A nanobody against a Deinococcus plasmid maintenance system killer protein

Our target was a plasmid maintenance system killer protein from Deinococcus, or possibly one domain of it: MKFEFGSAIIKDIYEQGFSSRYARKFGPEVVKGFFKVMDRIDAAADEFDLAAFRGLNYKALQGNRSHQHSLRINDQWRVVVERQQAADGTWLLVVNIEDYH

We started from this nanobody: QVQLQESGGGLVQAGGSLRLSCAASGRTSRIHAYGWFRQAPGKEREFVATINFRLLETYYTDSVKGRFTISRDNAKNTVYLQMNSLKPDDTAVYYCAAVRRLLDNVGPASNYDYWGQGTQVTVSS

Predicted structure:
Amino acid sequence: MKFEFGSAIIKDIYEQGFSSRYARKFGPEVVKGFFKVMDRIDAAADEFDLAAFRGLNYKALQGNRSHQHSLRINDQWRVVVERQQAADGTWLLVVNIEDYH
Amino acid sequence: QVQLQESGGGLVQAGGSLRLSCAASGRTSRIHAYGWFRQAPGKEREFVATINFRLLETYYTDSVKGRFTISRDNAKNTVYLQMNSLKPDDTAVYYCAAVRRLLDNVGPASNYDYWGQGTQVTVSS
């Protein structure tokens, strides 16, 4: 599934991994989990394929965040994306890694 | 959509050294790791080394530990295999490989998405 980054910080973590100065904020478990989520997005043909991965819990956020979807890293952390429409289907803008709190 | 080109193979006497290069081109931004595999005549392709440059992890098969070093030049998008203390048993075609996802098991060749054409390494006694 096609994706781009809506955050320079998240893009840097994706491209540099543990070499990114921003990776320290999240720690190695969360960064590795982020890569696993991104691997699933990259491998998926469409949103239906993403929804079929039960461990990802791909879903719209609630309330005034309903324009955003999340994908689970673990019990505490998630990846936040925004759905974008193009002629060839939906693609994802990857905007954040955040704590559920 | 990723192309890999090996170079640096050749004939070397036992105890000698060679440095193999693997130049990656195309859509390399999604690559997590590169690996080296080798295949001797009549044998299956076997794992030699891998580098995951995002997790800063390297792995080696036992027979090359301490003699071979895998490294990457990010600026040139090139992966190297420095081979020291070469033995006749190291004689093989060496293949560069790449993968777009994290691997739980780096050894199986079937886990790698892209492959080079190979470069011959011959170690004479």
């Amino acid at each position: 599934m096609k994706f781009e980054f809506g955050s320079a910080i998240i893009k840097d973590i994706y491209e540099q991994g543990f070499s990114s100065r921003y990776a320290r904020k999240f720690g190695p478990e969360v960064v590795k989990g982020f890569f696993k989520v991104m691997d699933r997005i990259d491998a998926a043909a469409d949103e239906f394929d993403l929804a079929a991965f039960r461990g990802l819990n791909y879903k719209a956020l609630q309330g005034n965040r309903s324009h955003q979807h999340s994908l689970r890293i673990n019990d505490q952390w998630r990846v936040v994306v925004e759905r974008q429409q193009a002629a060839d289907g939906t693609w994802l803008l990857v905007v954040n890694i955040e704590d559920y709190h | 959509q990723v192309q890999l080109q090996e170079s640096g193979g050749g004939l070397v006497q036992a105890g000698g050294s060679l440095r193999l290069s693997c130049a990656a081109s195309g859509r390399t931004s999604r690559i997590h790791a590169y690996g080296w595999f080798r295949q001797a005549p009549g044998k299956e392709r076997e794992f030699v080394a891998t580098i995951n440059f995002r997790l800063l992890e390297t792995y080696y098969t036992d027979s090359v530990k301490g003699r071979f070093t895998i490294s990457r030049d990010n600026a040139k998008n090139t992966v190297y295999l420095q081979m020291n203390s070469l033995k006749p048993d190291d004689t093989a075609v060496y293949y560069c490989a790449a993968v777009r996802r994290l691997l739980d098991n780096v050894g199986p060749a079937s886990n790698y998405d892209y492959w080079g054409q190979g470069t011959q390494v011959t170690v004479s006694s």

The site combined the target's helical residues Y14, E15, Q16, K32, F35, K36, D39 and D42 with F3 on a strand and G17, F18 and S19 in a loop. Numbering runs sequentially along each chain, without an antibody scheme. Every structure, and every gain or loss of binding, was computed rather than measured.

The first design was R30K/R54F. In the nanobody's CDR1, R30 lay against target F3 and formed a salt bridge with D42. In CDR2, R54 touched target F35 and hydrogen-bonded to the backbone of Y14 and, through its own backbone, to that of F18. The change was predicted to hurt binding badly, and no reliable pose emerged. Phenylalanine cannot donate a side-chain hydrogen bond, which may have mattered.

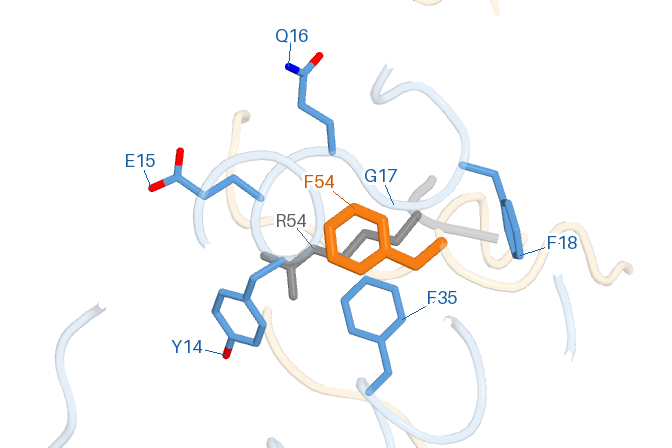
R54F is shown by target Y14, F18 and F35, with the old side chain gray, the new one orange and target residues blue. Only one of the repeated predictions is pictured each time, with dashes for its possible hydrogen bonds; the text follows the consensus of the predictions, so the two can differ.

R54W/L102V paired another substitution at 54 with one in CDR3, where L102 rested on target K32 and F35 and made a backbone hydrogen bond to D39. With both applied, predicted binding was greatly reduced, and the complex could not be modelled with confidence. Tryptophan may have been too bulky, or valine too short.

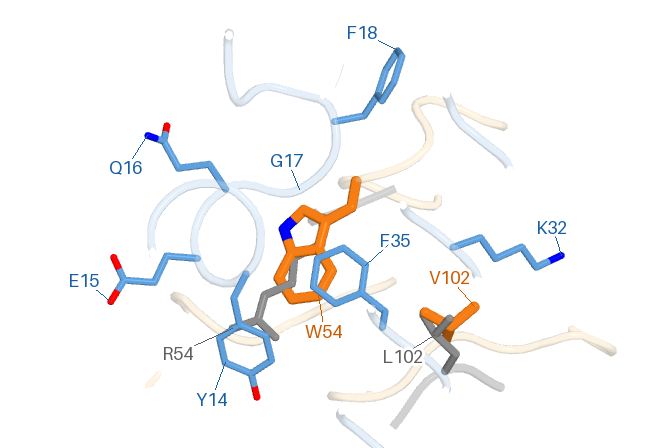
R54W/L102V is shown with target Y14, F18, K32 and F35.

Next came H32F/V99S. The nanobody's H32 touched target F35 and hydrogen-bonded to D39, while V99 had no lasting contact. When we introduced the pair, we saw looser predicted binding. The new F32 lay against target Y14 and F35 without the hydrogen bond, and S99 made no stable contact. Binder R30 gained a hydrogen bond to the target's F3 backbone, and L102 traded target F35 for K36. The extra aromatic contact apparently did not repay the losses.

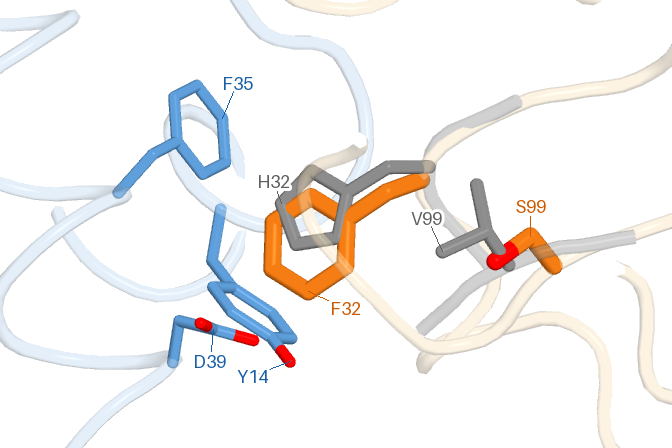
H32F/V99S is shown with target Y14, F35 and D39.

L56G/L102I altered the CDR2 leucine that sat on target F18 and the CDR3 leucine on target K32 and F35. The running best, still our starting sequence, remained by far the better predicted binder. The variant had no dependable pose. Glycine leaves nothing to cover F18, and isoleucine branches closer to the backbone than leucine, so either could have been responsible.

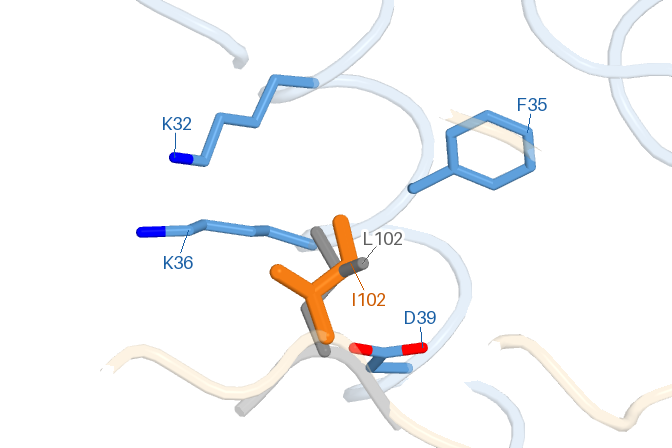
L102I is shown with target K32, F35, K36 and D39.

In S29F/R101N, we replaced a CDR1 serine that grazed target Y14 and a CDR3 arginine that leaned on target D39. By the prediction, this variant may well bind far less tightly than the running best. Its placement was uncertain, but losing a positive charge near an aspartate, or crowding in a ring, could explain the drop.

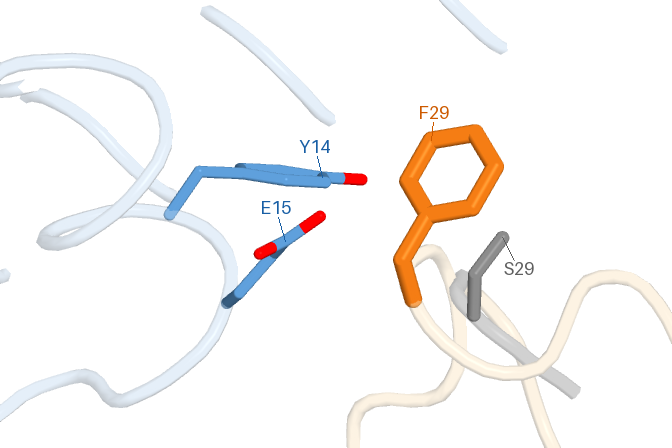
S29F is shown with target Y14 and E15.

H32F/L56G combined substitutions of the histidine beside target F35 and D39 and the leucine on target F18. The modelled association seemed to deteriorate sharply, leaving no trustworthy pose. H32F had kept a pose alongside V99S, whereas both L56G designs had lost theirs, which cast suspicion on the glycine.

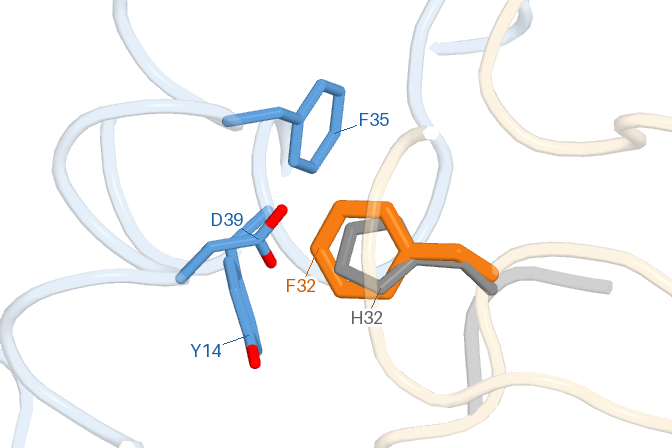
H32F is shown with target Y14, F35 and D39.

R100D/R101I replaced neighbouring CDR3 arginines, the former salt-bridged to target D42 and the latter lying against D39. The change was computed to harm binding severely, and the nanobody could not be placed reliably. Removing both positive charges and adding a negative one near these aspartates plausibly caused repulsion.

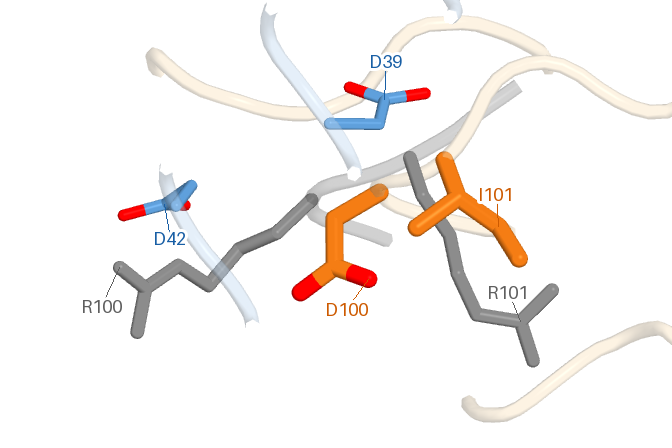
R100D/R101I is shown with target D39 and D42.

F53V/L55P took us back to CDR2, where F53 only brushed target Q16 and L55 nestled against target F18 and K32. With these substitutions, predicted binding was much reduced, and no convincing pose appeared. Proline restricts the backbone, so it might have disturbed the adjacent pairing between binder R54 and target F18.

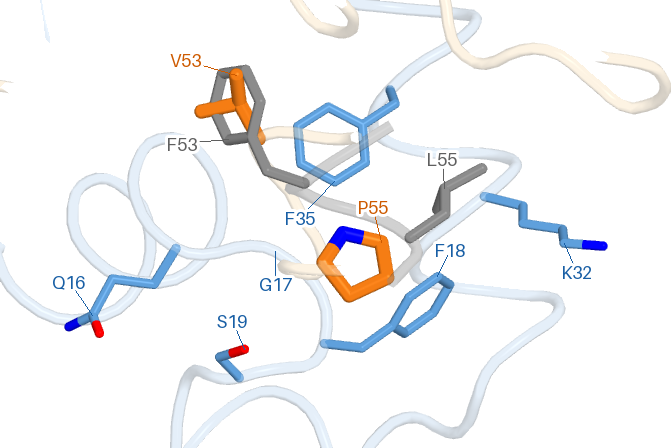
F53V/L55P is shown with target Q16, F18, K32 and F35.

R101I/L102Y changed the arginine against target D39 and the leucine against target K32 and F35. On introducing it, we saw far looser predicted binding and no settled pose. Every design replacing R101 had now fared badly, though always with a second substitution, so we could not simply blame the tyrosine.

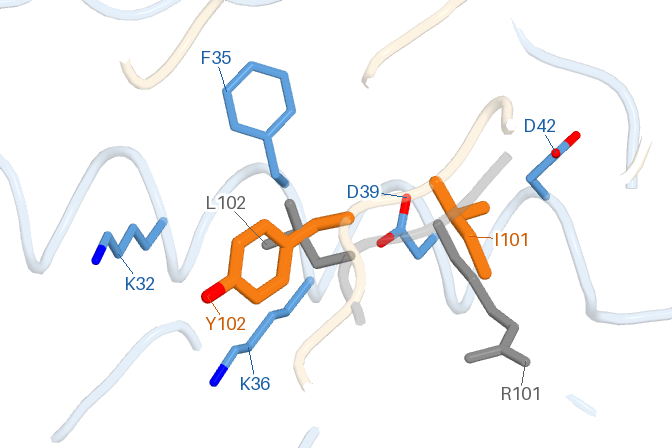
R101I/L102Y is shown with target K32, F35, K36, D39 and D42.

F53Y/R100I added a hydroxyl to the ring that skimmed target Q16 and removed the arginine paired with target D42. The running best stayed the better predicted binder, by a plain but smaller margin. The pose was again uncertain, leaving no contacts to explain the result.

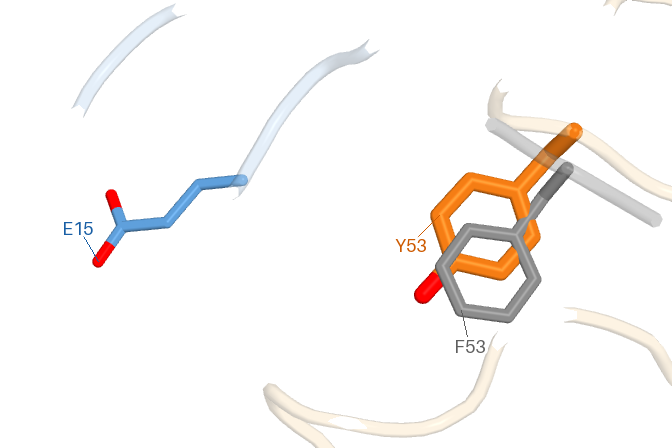
F53Y is shown with target E15.

R54K/L102F replaced the arginine bonded to the target's Y14 and F18 backbone and the leucine on target K32 and F35. In the model, this variant may well bind more tightly than the running best, and we carried both substitutions forward. K54 preserved the hydrogen bonds and the F35 contact while adding target E15 and G17. F102 retained the leucine's contacts and reached target K36. Binder S29 settled against target E15, although H32 lost its bond to D39. A slender donor and a broader hydrophobic face probably fitted well, but their contributions could not be separated.

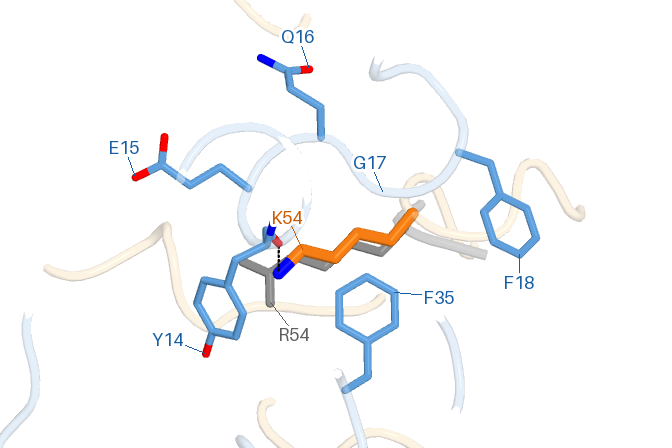
R54K is shown with target Y14, E15, G17, F18 and F35.

On that new background, L55F/L56V changed both leucines touching target F18, of which L55 also met K32. The predicted association seemed to deteriorate. F55 additionally reached target V31 and F35, but V56 left F18 and only grazed S19. Binder E57 gained a salt bridge to target K32, and K54 a bond to the E15 backbone, while S29 lost E15 and F102 lost F35. The new ring may have competed with F102 for that surface.

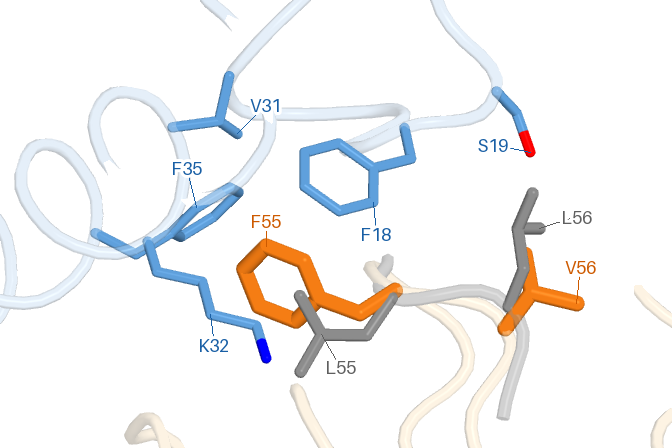
L55F/L56V is shown with target F18, S19, V31, K32 and F35.

S29E/L55F altered the serine on target E15 and the leucine on target F18 and K32. This change was predicted to hurt binding. E29 held no stable contact, perhaps repelled by target E15. F55 again reached target F35, and the same new bonds from binder E57 and K54 appeared, but F102 lost both target K32 and F35.

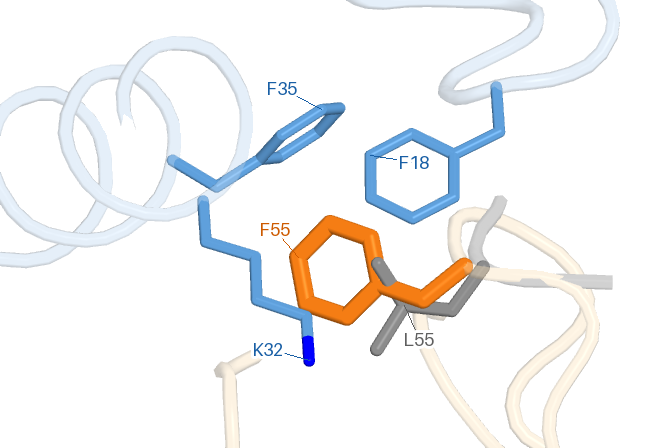
L55F is shown with target F18, K32 and F35.

R30E/L56V replaced the arginine that now touched target F3 and Y14 and paired with D42, together with the leucine on target F18. With it applied, computed binding fell steeply and no credible pose remained. L56V had allowed a pose before, so a glutamate facing target D42 was the likelier cause.

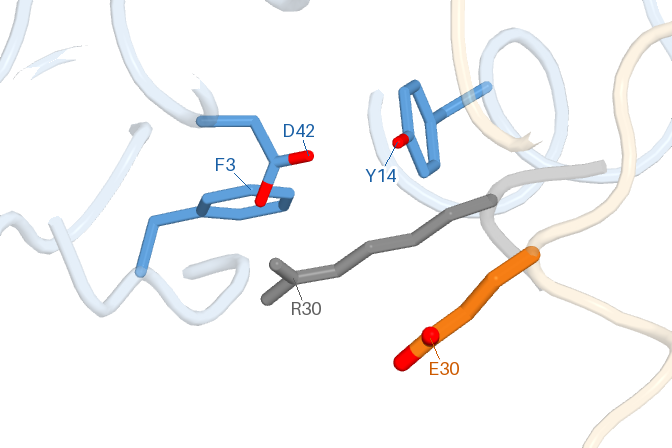
R30E is shown with target F3, Y14 and D42.

L55F/R100K changed the leucine on target F18 and K32 and the arginine salt-bridged to target D42. Here we saw looser predicted binding. F55 added target F35, while K100 gave up the bridge and only brushed D39. Binder E57 and D104 formed salt bridges with target K32 and K36 respectively, but S29 lost E15, and K54 no longer rested on E15 or G17. Each L55F design had loosened contacts elsewhere, suggesting that the ring shifted the fit.

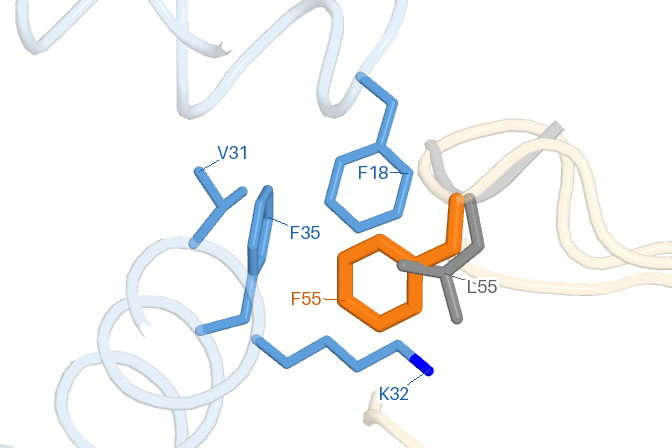
L55F is shown with target F18, V31, K32 and F35.

F53Y/L55Y put tyrosines in place of F53, now lightly touching target E15, Q16 and S19, and L55, on target F18 and K32. The running best was predicted to be much the better binder. No reliable pose was found, but the result fitted the idea that position 55 accommodates rings poorly.

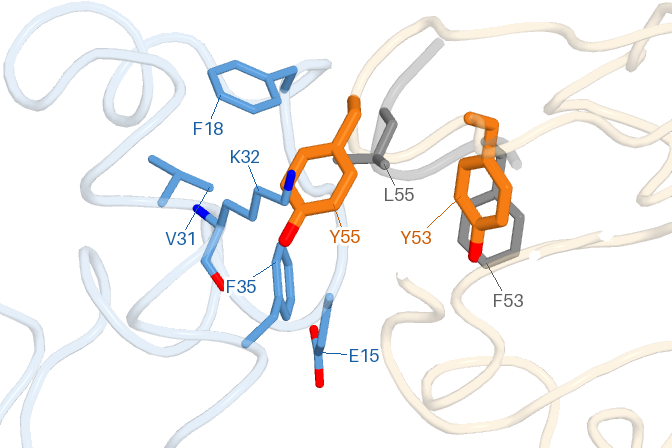
F53Y/L55Y is shown with target E15, F18, V31, K32 and F35.

S29I/L55I placed isoleucines where serine had met target E15 and leucine had met target F18 and K32. By the prediction, this variant may well bind about as tightly as the running best, which we kept. Both isoleucines preserved those contacts, and only binder K54's touch on target G17 disappeared. Moderate aliphatic side chains seemed acceptable at both positions.

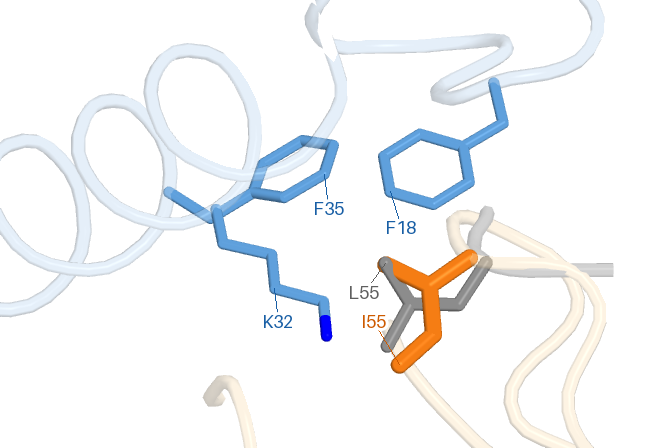
L55I is shown with target F18, K32 and F35.

R30V/R100G removed both arginines salt-bridged to target D42, with R30 also lying on target F3 and Y14. The modelled association seemed to improve greatly, and this became the running best. V30 only skimmed target Y14 and D42, and G100 had no persistent contact. Instead, binder R27 paired with target D42, and D104 with target K32. Shedding the long side chains may have let the loops settle and R27 move in, although neither substitution was tested alone.

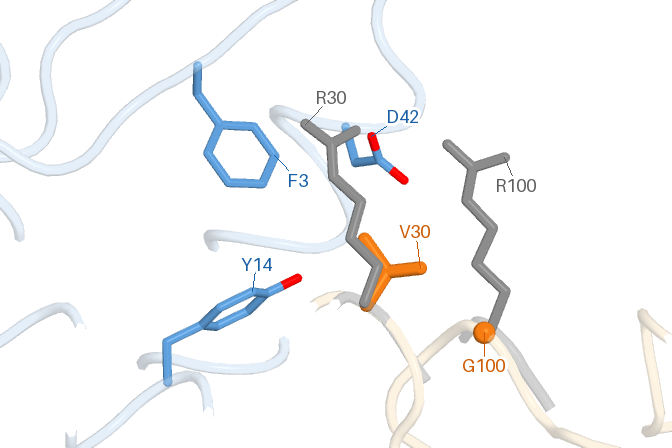
R30V/R100G is shown with target F3, Y14 and D42.

R27Q/F102D then replaced that new partner of target D42, along with the phenylalanine that covered target K32, F35 and K36 and bonded through its backbone to D39. The change was predicted to hurt binding badly, and no dependable pose emerged. Glutamine cannot form the salt bridge, and aspartate would put a charge by target F35 and D39, so both probably contributed.

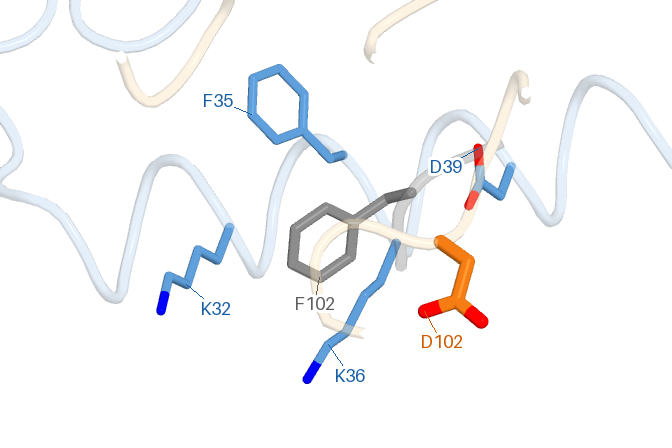
F102D, laid onto the earlier design's pose, is shown with target K32, F35, K36 and D39.

The best design overall was therefore R30V/R54K/R100G/L102F, with a confidently modelled interface and far better predicted binding than the start: QVQLQESGGGLVQAGGSLRLSCAASGRTSVIHAYGWFRQAPGKEREFVATINFKLLETYYTDSVKGRFTISRDNAKNTVYLQMNSLKPDDTAVYYCAAVGRFLDNVGPASNYDYWGQGTQVTVSS

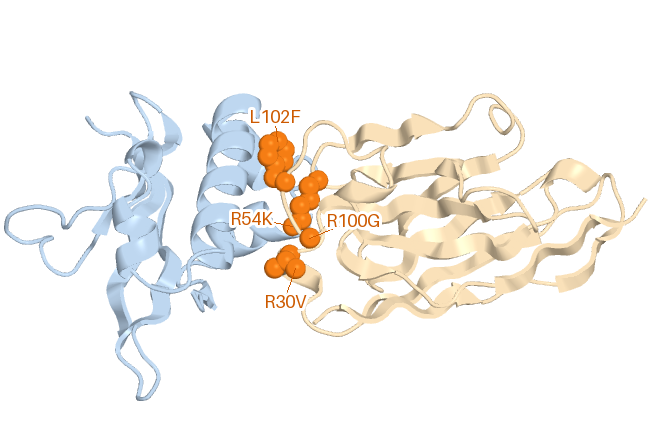
The whole final complex is shown with the target pale blue, the binder pale orange and the side chains that differ from the start as orange spheres.

So what did this target want? The predictions favored a hydrophobic center around target F18 and F35, with binder L55 and L56 on the former and H32, K54 and F102 on the latter. They favored a slender, positive hydrogen-bond donor at 54, by the target's Y14 and F18 backbone, leucine or isoleucine at 55, and phenylalanine at 102, spanning target K32 to K36 with its backbone bonded to D39. Serine or isoleucine at 29 served against target E15.

Around that center, the predictions favored complementary charges, binder R27 with target D42 and binder D104 with target K32, together with small, uncharged residues at 30 and 100 and a retained R101. They disfavored designs with acidic residues at 29, 30, 100 or 102, rings at 54 or 55, or a shortened side chain at 56. Because substitutions always came in pairs, these preferences remain inferences, and whether any of these nanobodies really binds is unknown.